Client: How does an antibody hold a surface that mixes charged helical side chains with hydrophobic strand residues and exposed backbone? My target is a DUF1330 domain-containing protein from Rhodobacterales: MTAYAMVTITVTDPDKLAAYREVAGPAMAKHGVSPLAVSGDAQVIEGNGAAPNVTVILQFENREAALGWINDPEIAEVHKMRQAAGDSRIVLM

The starting Fv is: VH: QVQLVQSGAEVKKPGASVKVSCKASGYTYEAFDTNWMRQAPGQGLEWMGWIEELLKSTTYADKFQGRVTFTLDTSISTAYMELSRLRSDDTAVYYCARQPYFSPPLLTYWGQGTLVTVSS VL: DVVMTQSPLSLPVTLGQPASISCRSSQSHKNKLSVLLFHWYLQKPGQSPQLLIYLVSKRASGVPDRFSGSGSGTDFTLKISRVEAEDVGVYYCMQSIRGKRTFGQGTKLEIK

Consultant: It has to pair charges and polar groups while covering hydrophobic ones. Every structure and binding outcome here is a prediction, with no measurement behind it. Numbering runs sequentially along each chain, and residues without a heavy-chain or light-chain label are the target's.

Client: Heavy-chain Trp50 rests against Arg21. What is expected of heavy-chain Trp50→Met?

Consultant: Binding is likely comparable to the start, which remains the current lead. Methionine only grazes Arg21, so the ring seems dispensable here.

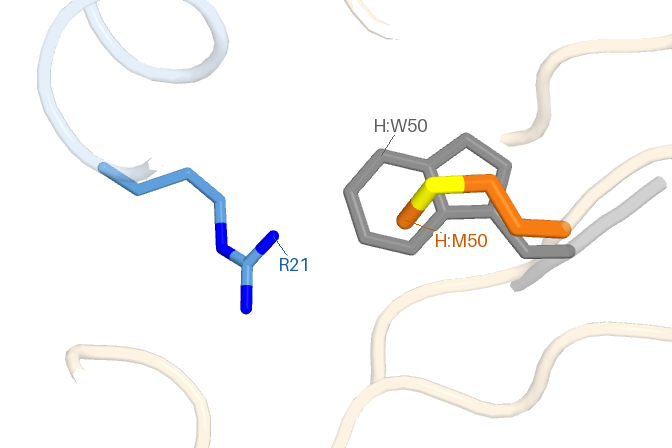
Heavy-chain Trp50→Met beside Arg21, with the old side chain gray, the new one orange and target residues blue. Only one of the repeated predictions is pictured each time, with dashes for its possible hydrogen bonds; the text follows the consensus of the predictions, so the two can differ.

Client: Heavy-chain Glu30 grazes Pro35, and light-chain Leu37 contacts Glu22. Would binding suffer with heavy-chain Glu30→Leu and light-chain Leu37→Lys?

Consultant: No, it is predicted to hold steady. Leucine covers Pro35 through Ala37 and lysine forms a salt bridge with Glu22, but heavy-chain Phe102 loses its backbone hydrogen bond to Gly25, perhaps offsetting the gains.

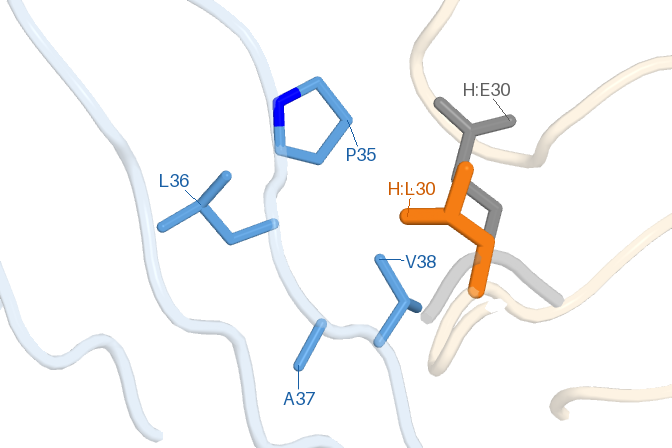
Heavy-chain Glu30→Leu beside target Pro35 through Val38.

Client: Heavy-chain Ala31 touches Val38, while heavy-chain Leu54 covers Val38 through Gly40 and Val54. Would heavy-chain Ala31→Ile and Leu54→Asn loosen the grip?

Consultant: No, the modelled grip stays about the same. Isoleucine keeps the Val38 contact, while asparagine only skims the target.

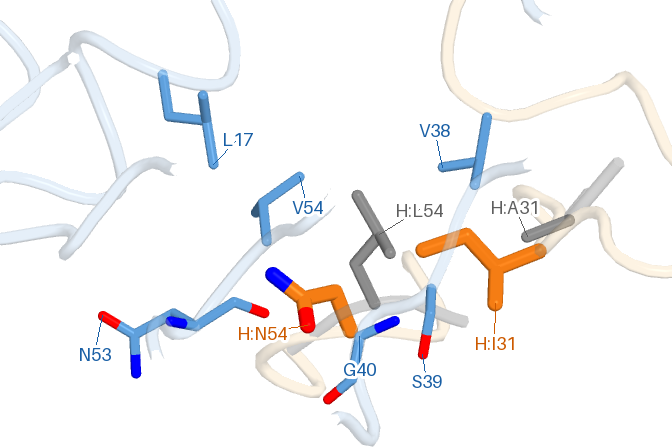
Heavy-chain Ala31→Ile and Leu54→Asn near target Val38, Gly40 and Val54.

Client: Heavy-chain Ser103 brushes Arg21 and Gly25, and light-chain Leu33 meets Val23. Will light-chain Leu33→Tyr with heavy-chain Ser103→His and, by Val38, Leu54→Lys engage more strongly?

Consultant: No, far less strongly in the prediction. No reliable binding arrangement emerges, so contacts cannot identify the cause.

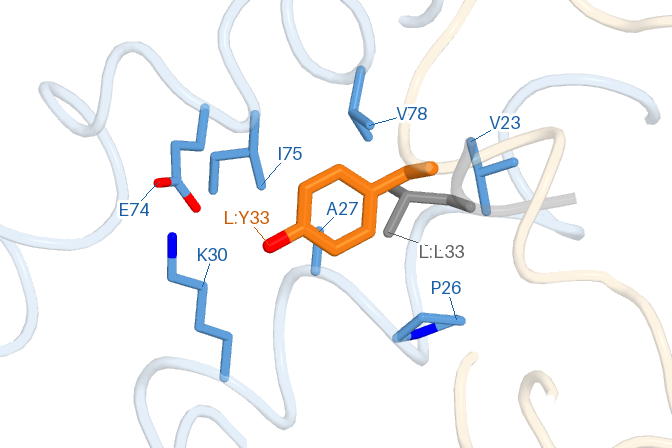
Light-chain Leu33→Tyr near target Val23, Pro26 and Ile75.

Client: Might heavy-chain Glu30→Trp, replacing that faint Pro35 contact, bind more poorly?

Consultant: No, similar binding is expected. Tryptophan reaches Val38, but the backbone bond to Gly25 disappears, possibly an even trade.

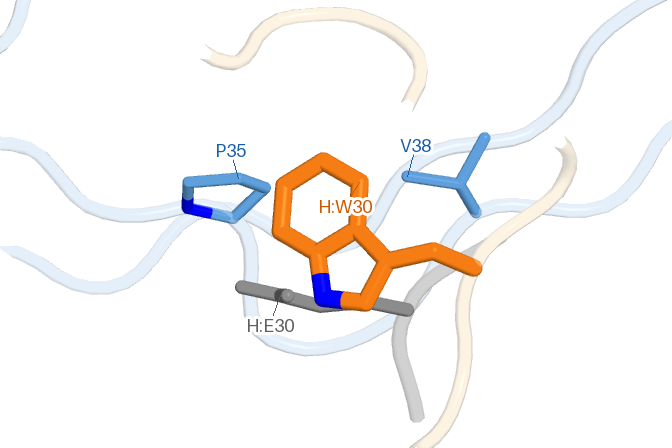
Heavy-chain Glu30→Trp with target Pro35 and Val38.

Client: Heavy-chain Tyr29 skims Ala37 and Val38, and heavy-chain Tyr101 lies against Arg21. Do heavy-chain Tyr29→Trp and Tyr101→Met outperform the current lead?

Consultant: No, computed performance is on par. The antibody shifts, gaining some contacts and losing others, with tryptophan on Ala37 and methionine on Arg21.

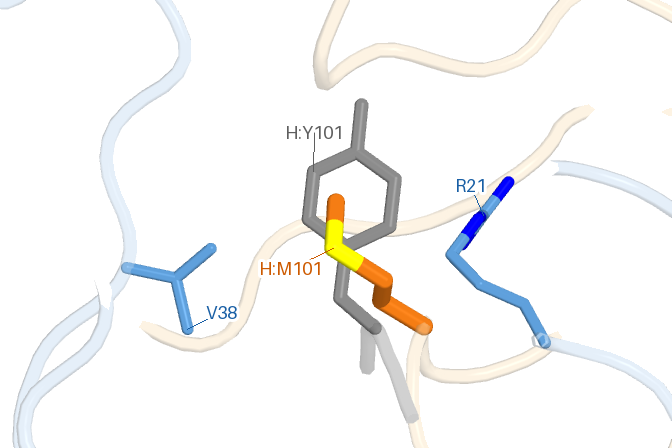
Heavy-chain Tyr101→Met with target Arg21 and Val38.

Client: Light-chain Asn31 brushes Val23, and light-chain Leu37 meets Glu22. What is the forecast for light-chain Asn31→Phe and Leu37→Tyr?

Consultant: Comparable binding is predicted. Both rings reach Pro26, and tyrosine hydrogen-bonds to the Glu22 backbone. Losses elsewhere, including the bond from light-chain Ser96 to Glu22, may cancel that.

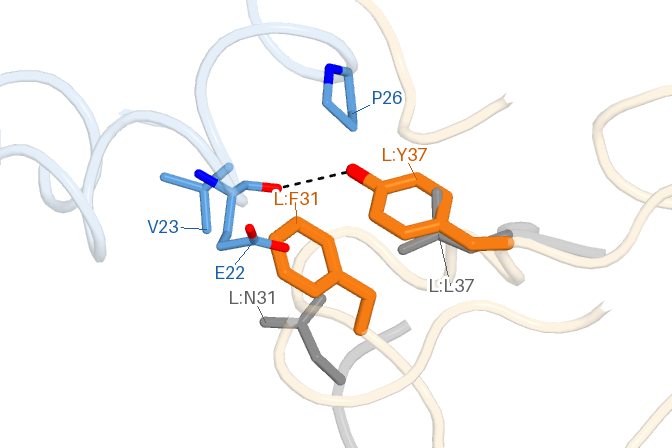
Light-chain Asn31→Phe and Leu37→Tyr near target Glu22, Val23 and Pro26, with the old binder overlaid on the new pose.

Client: Would binding suffer with heavy-chain Tyr29→Met, where the ring skims Ala37 and Val38?

Consultant: No, it is expected to hold steady. Methionine makes similarly faint contact, suggesting this side chain contributes little.

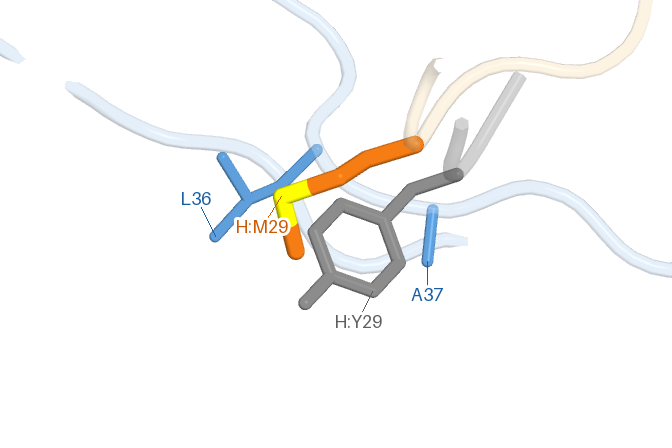
Heavy-chain Tyr29→Met beside target Leu36 and Ala37.

Client: Heavy-chain Leu54 covers Val38 through Gly40 and Val54, and light-chain Ser96 hydrogen-bonds to Glu22. Would heavy-chain Leu54→Ile with light-chain Ser96→Ile lose grip?

Consultant: No, the predicted grip tightens, and this mutant becomes the current lead. Heavy-chain Ile54 keeps Val38 through Gly40, while light-chain Ile96 gives up the hydrogen bond. A new salt bridge from light-chain Lys32 to Glu77 may help, but neither change can be credited alone.

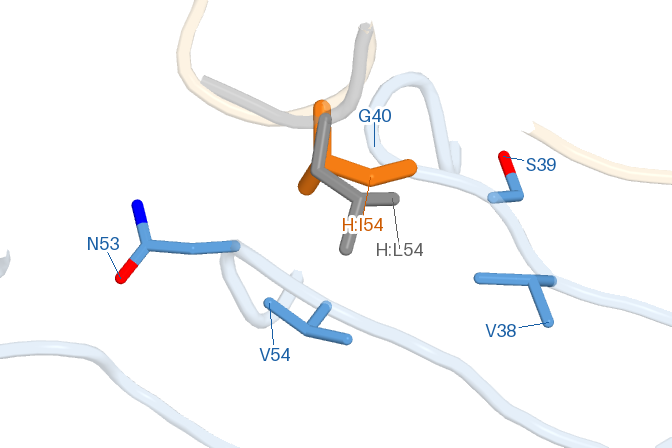
Heavy-chain Leu54→Ile near target Val38, Ser39 and Gly40.

Client: Heavy-chain Pro104 sits against Gly25 and Pro26. Will heavy-chain Pro104→Gly engage more strongly?

Consultant: Yes, more strongly by prediction, so it is carried forward. Glycine only brushes Arg21 and Glu22, so contacts do not explain the gain. Removing proline's rigid ring may let the loop settle better.

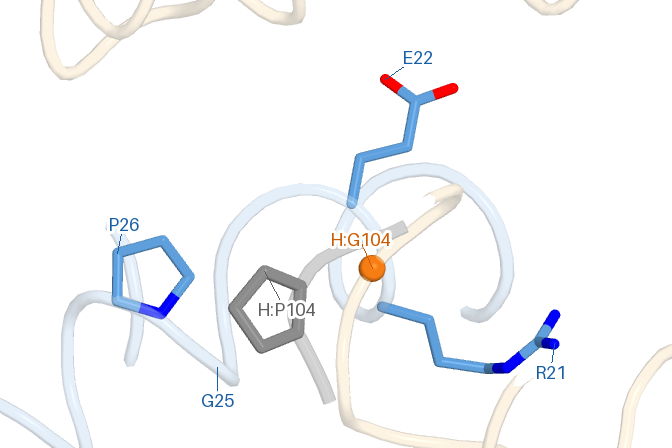
Heavy-chain Pro104→Gly with target Arg21, Glu22, Gly25 and Pro26.

Client: Heavy-chain Ala31 still touches Val38. Might heavy-chain Ala31→Glu bind more poorly?

Consultant: Yes, poorer binding is expected, and the current lead stands. Glutamate hydrogen-bonds to the Gly40 backbone but lies near Asp41, where like charges probably repel.

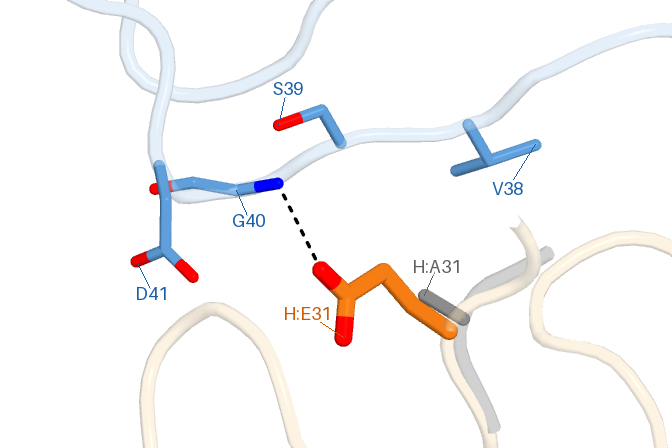
Heavy-chain Ala31→Glu beside target Val38 through Asp41.

Client: Take heavy-chain Ala31→Glu at Val38 again, adding heavy-chain Thr108→Asp and light-chain Val35→Ser, at positions without lasting target contact. Does that outperform the current lead?

Consultant: It does in the prediction, and all three changes are kept. Heavy-chain Glu31 now bonds to the Val38 backbone, heavy-chain Glu30 bonds to Ser39, and heavy-chain Glu52 pairs with Arg21. The other two changes still make no lasting contact, so one or both may act indirectly, perhaps helping the glutamate avoid Asp41.

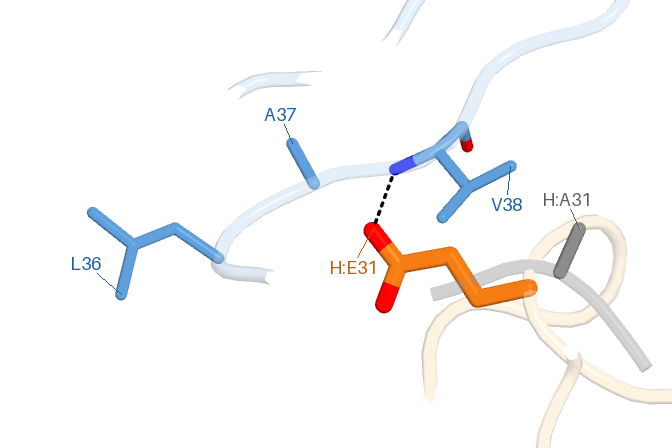
Heavy-chain Ala31→Glu beside target Leu36, Ala37 and Val38.

Client: Heavy-chain Tyr101 now contacts Arg21 and Val38, heavy-chain Gly104 skims the helix, and light-chain Leu33 touches Pro26, Ala27 and Ile75. What about heavy-chain Tyr101→Trp and Gly104→Pro with light-chain Leu33→Ile?

Consultant: Predicted binding is severely impaired. Tryptophan adds Leu17 and Val54, and isoleucine meets Val23 and Ile75, but heavy-chain Glu31 loses its Val38 bond. The restored proline may contribute.

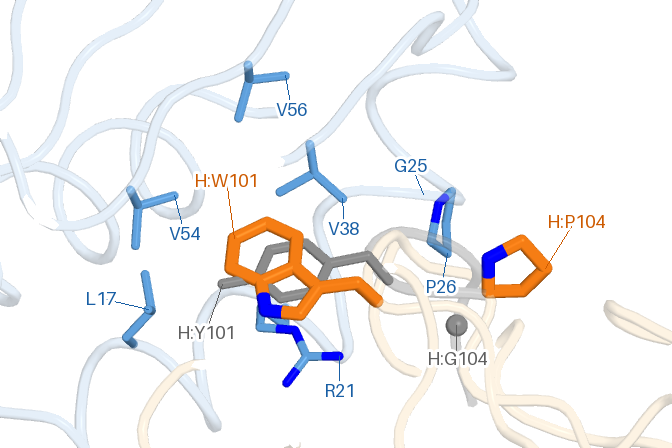
Heavy-chain Tyr101→Trp and Gly104→Pro near target Leu17, Arg21, Gly25 and Val38.

Client: Would binding suffer with only heavy-chain Tyr101→Trp and Gly104→Pro, at those same contacts around Arg21?

Consultant: Yes, computed binding suffers, though less severely. Tryptophan reaches Val54, yet the Val38 bond is again lost. The milder drop suggests that light-chain Leu33→Ile adds harm in the previous mutant.

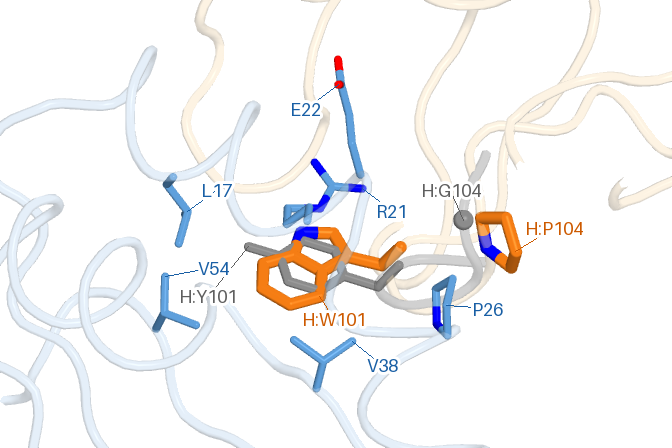
Heavy-chain Tyr101→Trp and Gly104→Pro near target Arg21, Glu22, Pro26 and Val54.

Client: Heavy-chain Glu30 hydrogen-bonds to Ser39 and the Gly40 backbone, and heavy-chain Gly104 brushes the helix. Would heavy-chain Glu30→Asn and Gly104→Pro lose grip?

Consultant: Yes, the modelled grip loosens. Proline meets Gly25, but the shorter asparagine makes neither bond, and heavy-chain Glu52 parts from Arg21. Lost polar contacts and loop stiffness could both matter.

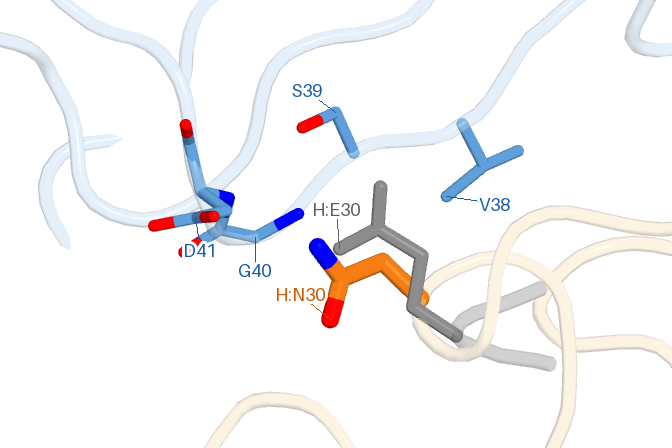
Heavy-chain Glu30→Asn beside target Val38 through Asp41.

Client: Heavy-chain Glu30 holds Ser39, heavy-chain Asp33 pairs with Arg21, and light-chain Leu37 covers Glu22 and Pro26. Will heavy-chain Glu30→Thr and Asp33→Ile with light-chain Leu37→Lys engage more strongly?

Consultant: No, weaker engagement is predicted. Threonine and lysine hardly reach the target. Isoleucine touches Arg21, but that arginine loses both salt bridges, a plausible cost.

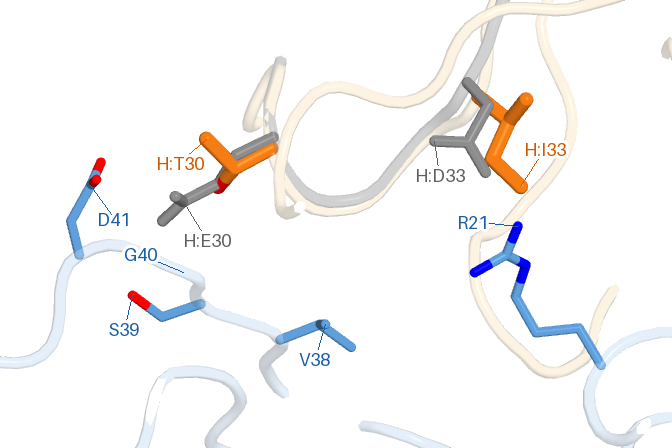
Heavy-chain Glu30→Thr and Asp33→Ile near target Arg21, Ser39 and Gly40.

Client: Heavy-chain Glu31 bonds to the Val38 backbone, and heavy-chain Ser103 grazes Gly25. Might heavy-chain Glu31→Phe and Ser103→Lys bind more poorly?

Consultant: Yes, far poorer binding is expected. Phenylalanine covers Ala37 and Val38 without that bond, and heavy-chain Glu30 loses Ser39. Lysine only brushes Gly25 and Pro26, which offer no opposite charge. Either change could be responsible.

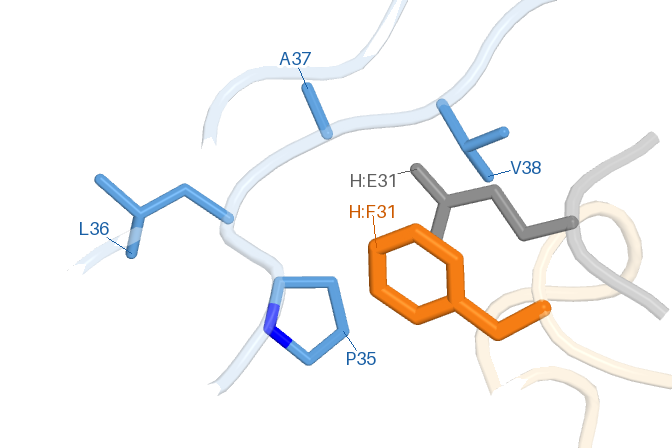
Heavy-chain Glu31→Phe beside target Pro35 through Val38.

Client: Light-chain Ser34 grazes Val23, and light-chain Arg98 grazes Glu22. Do light-chain Ser34→Phe and Arg98→Tyr outperform the current lead?

Consultant: No, this mutant is predicted to underperform. Phenylalanine reaches Val23, Glu77 and Val78, while tyrosine makes no lasting contact. Losing a positive charge near Glu22 may hurt, though light-chain Arg101 gains a salt bridge there, leaving the cause unclear.

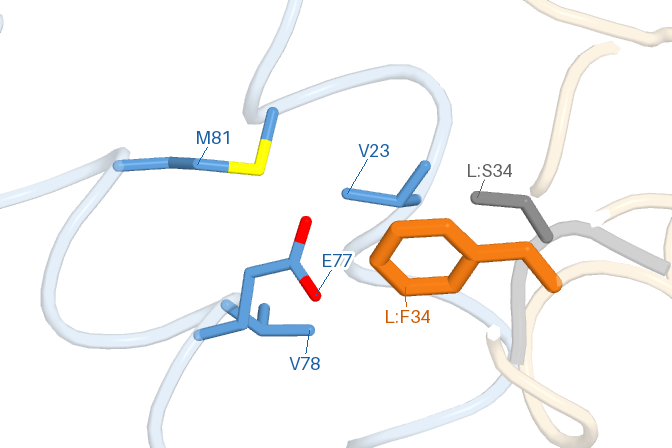
Light-chain Ser34→Phe near target Val23, Glu77 and Val78.

Client: Which design comes out best overall?

Consultant: The one carrying heavy-chain Ala31→Glu, Leu54→Ile, Pro104→Gly and Thr108→Asp, with light-chain Val35→Ser and Ser96→Ile. It is predicted to bind far better than the start, with a confidently modelled interface: VH: QVQLVQSGAEVKKPGASVKVSCKASGYTYEEFDTNWMRQAPGQGLEWMGWIEEILKSTTYADKFQGRVTFTLDTSISTAYMELSRLRSDDTAVYYCARQPYFSGPLLDYWGQGTLVTVSS VL: DVVMTQSPLSLPVTLGQPASISCRSSQSHKNKLSSLLFHWYLQKPGQSPQLLIYLVSKRASGVPDRFSGSGSGTDFTLKISRVEAEDVGVYYCMQIIRGKRTFGQGTKLEIK

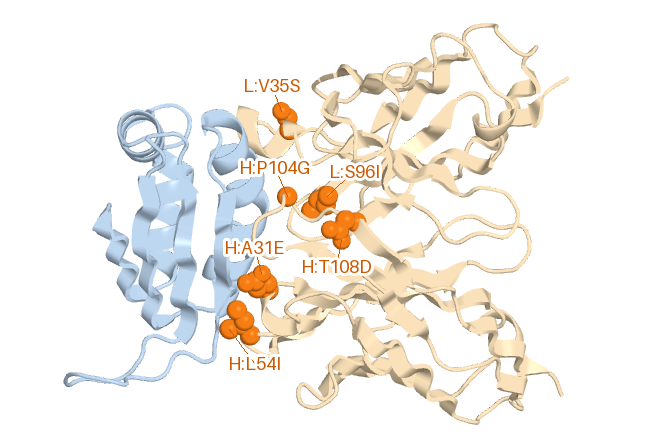
The final complex, with the target pale blue, the binder pale orange and side chains that differ from the start as orange spheres.

Client: So what does this target want from a binder?

Consultant: The predictions favor acidic partners for Arg21, heavy-chain Asp33 and Glu52, alongside a hydrophobic anchor: heavy-chain Phe102, never varied, lies among Ala24, Met28, Pro35, Val38 and Val56. They favor hydrogen-bonding side chains along Val38 through Gly40, supplied by heavy-chain Glu30 and Glu31, although the latter is favored only with its accompanying changes. Aliphatic side chains complete the cover, with heavy-chain Ile54 on Ser39 and Gly40, and light-chain Leu33, Leu37 and Leu55 around Pro26.

They prefer glycine to proline at heavy-chain position 104 and disfavor an acid close to Asp41. Enlarging heavy-chain Ser103 or replacing light-chain Leu33 looks risky, though that evidence comes from combined changes. Extra hydrophobic contact alone is no dependable route to better predicted binding.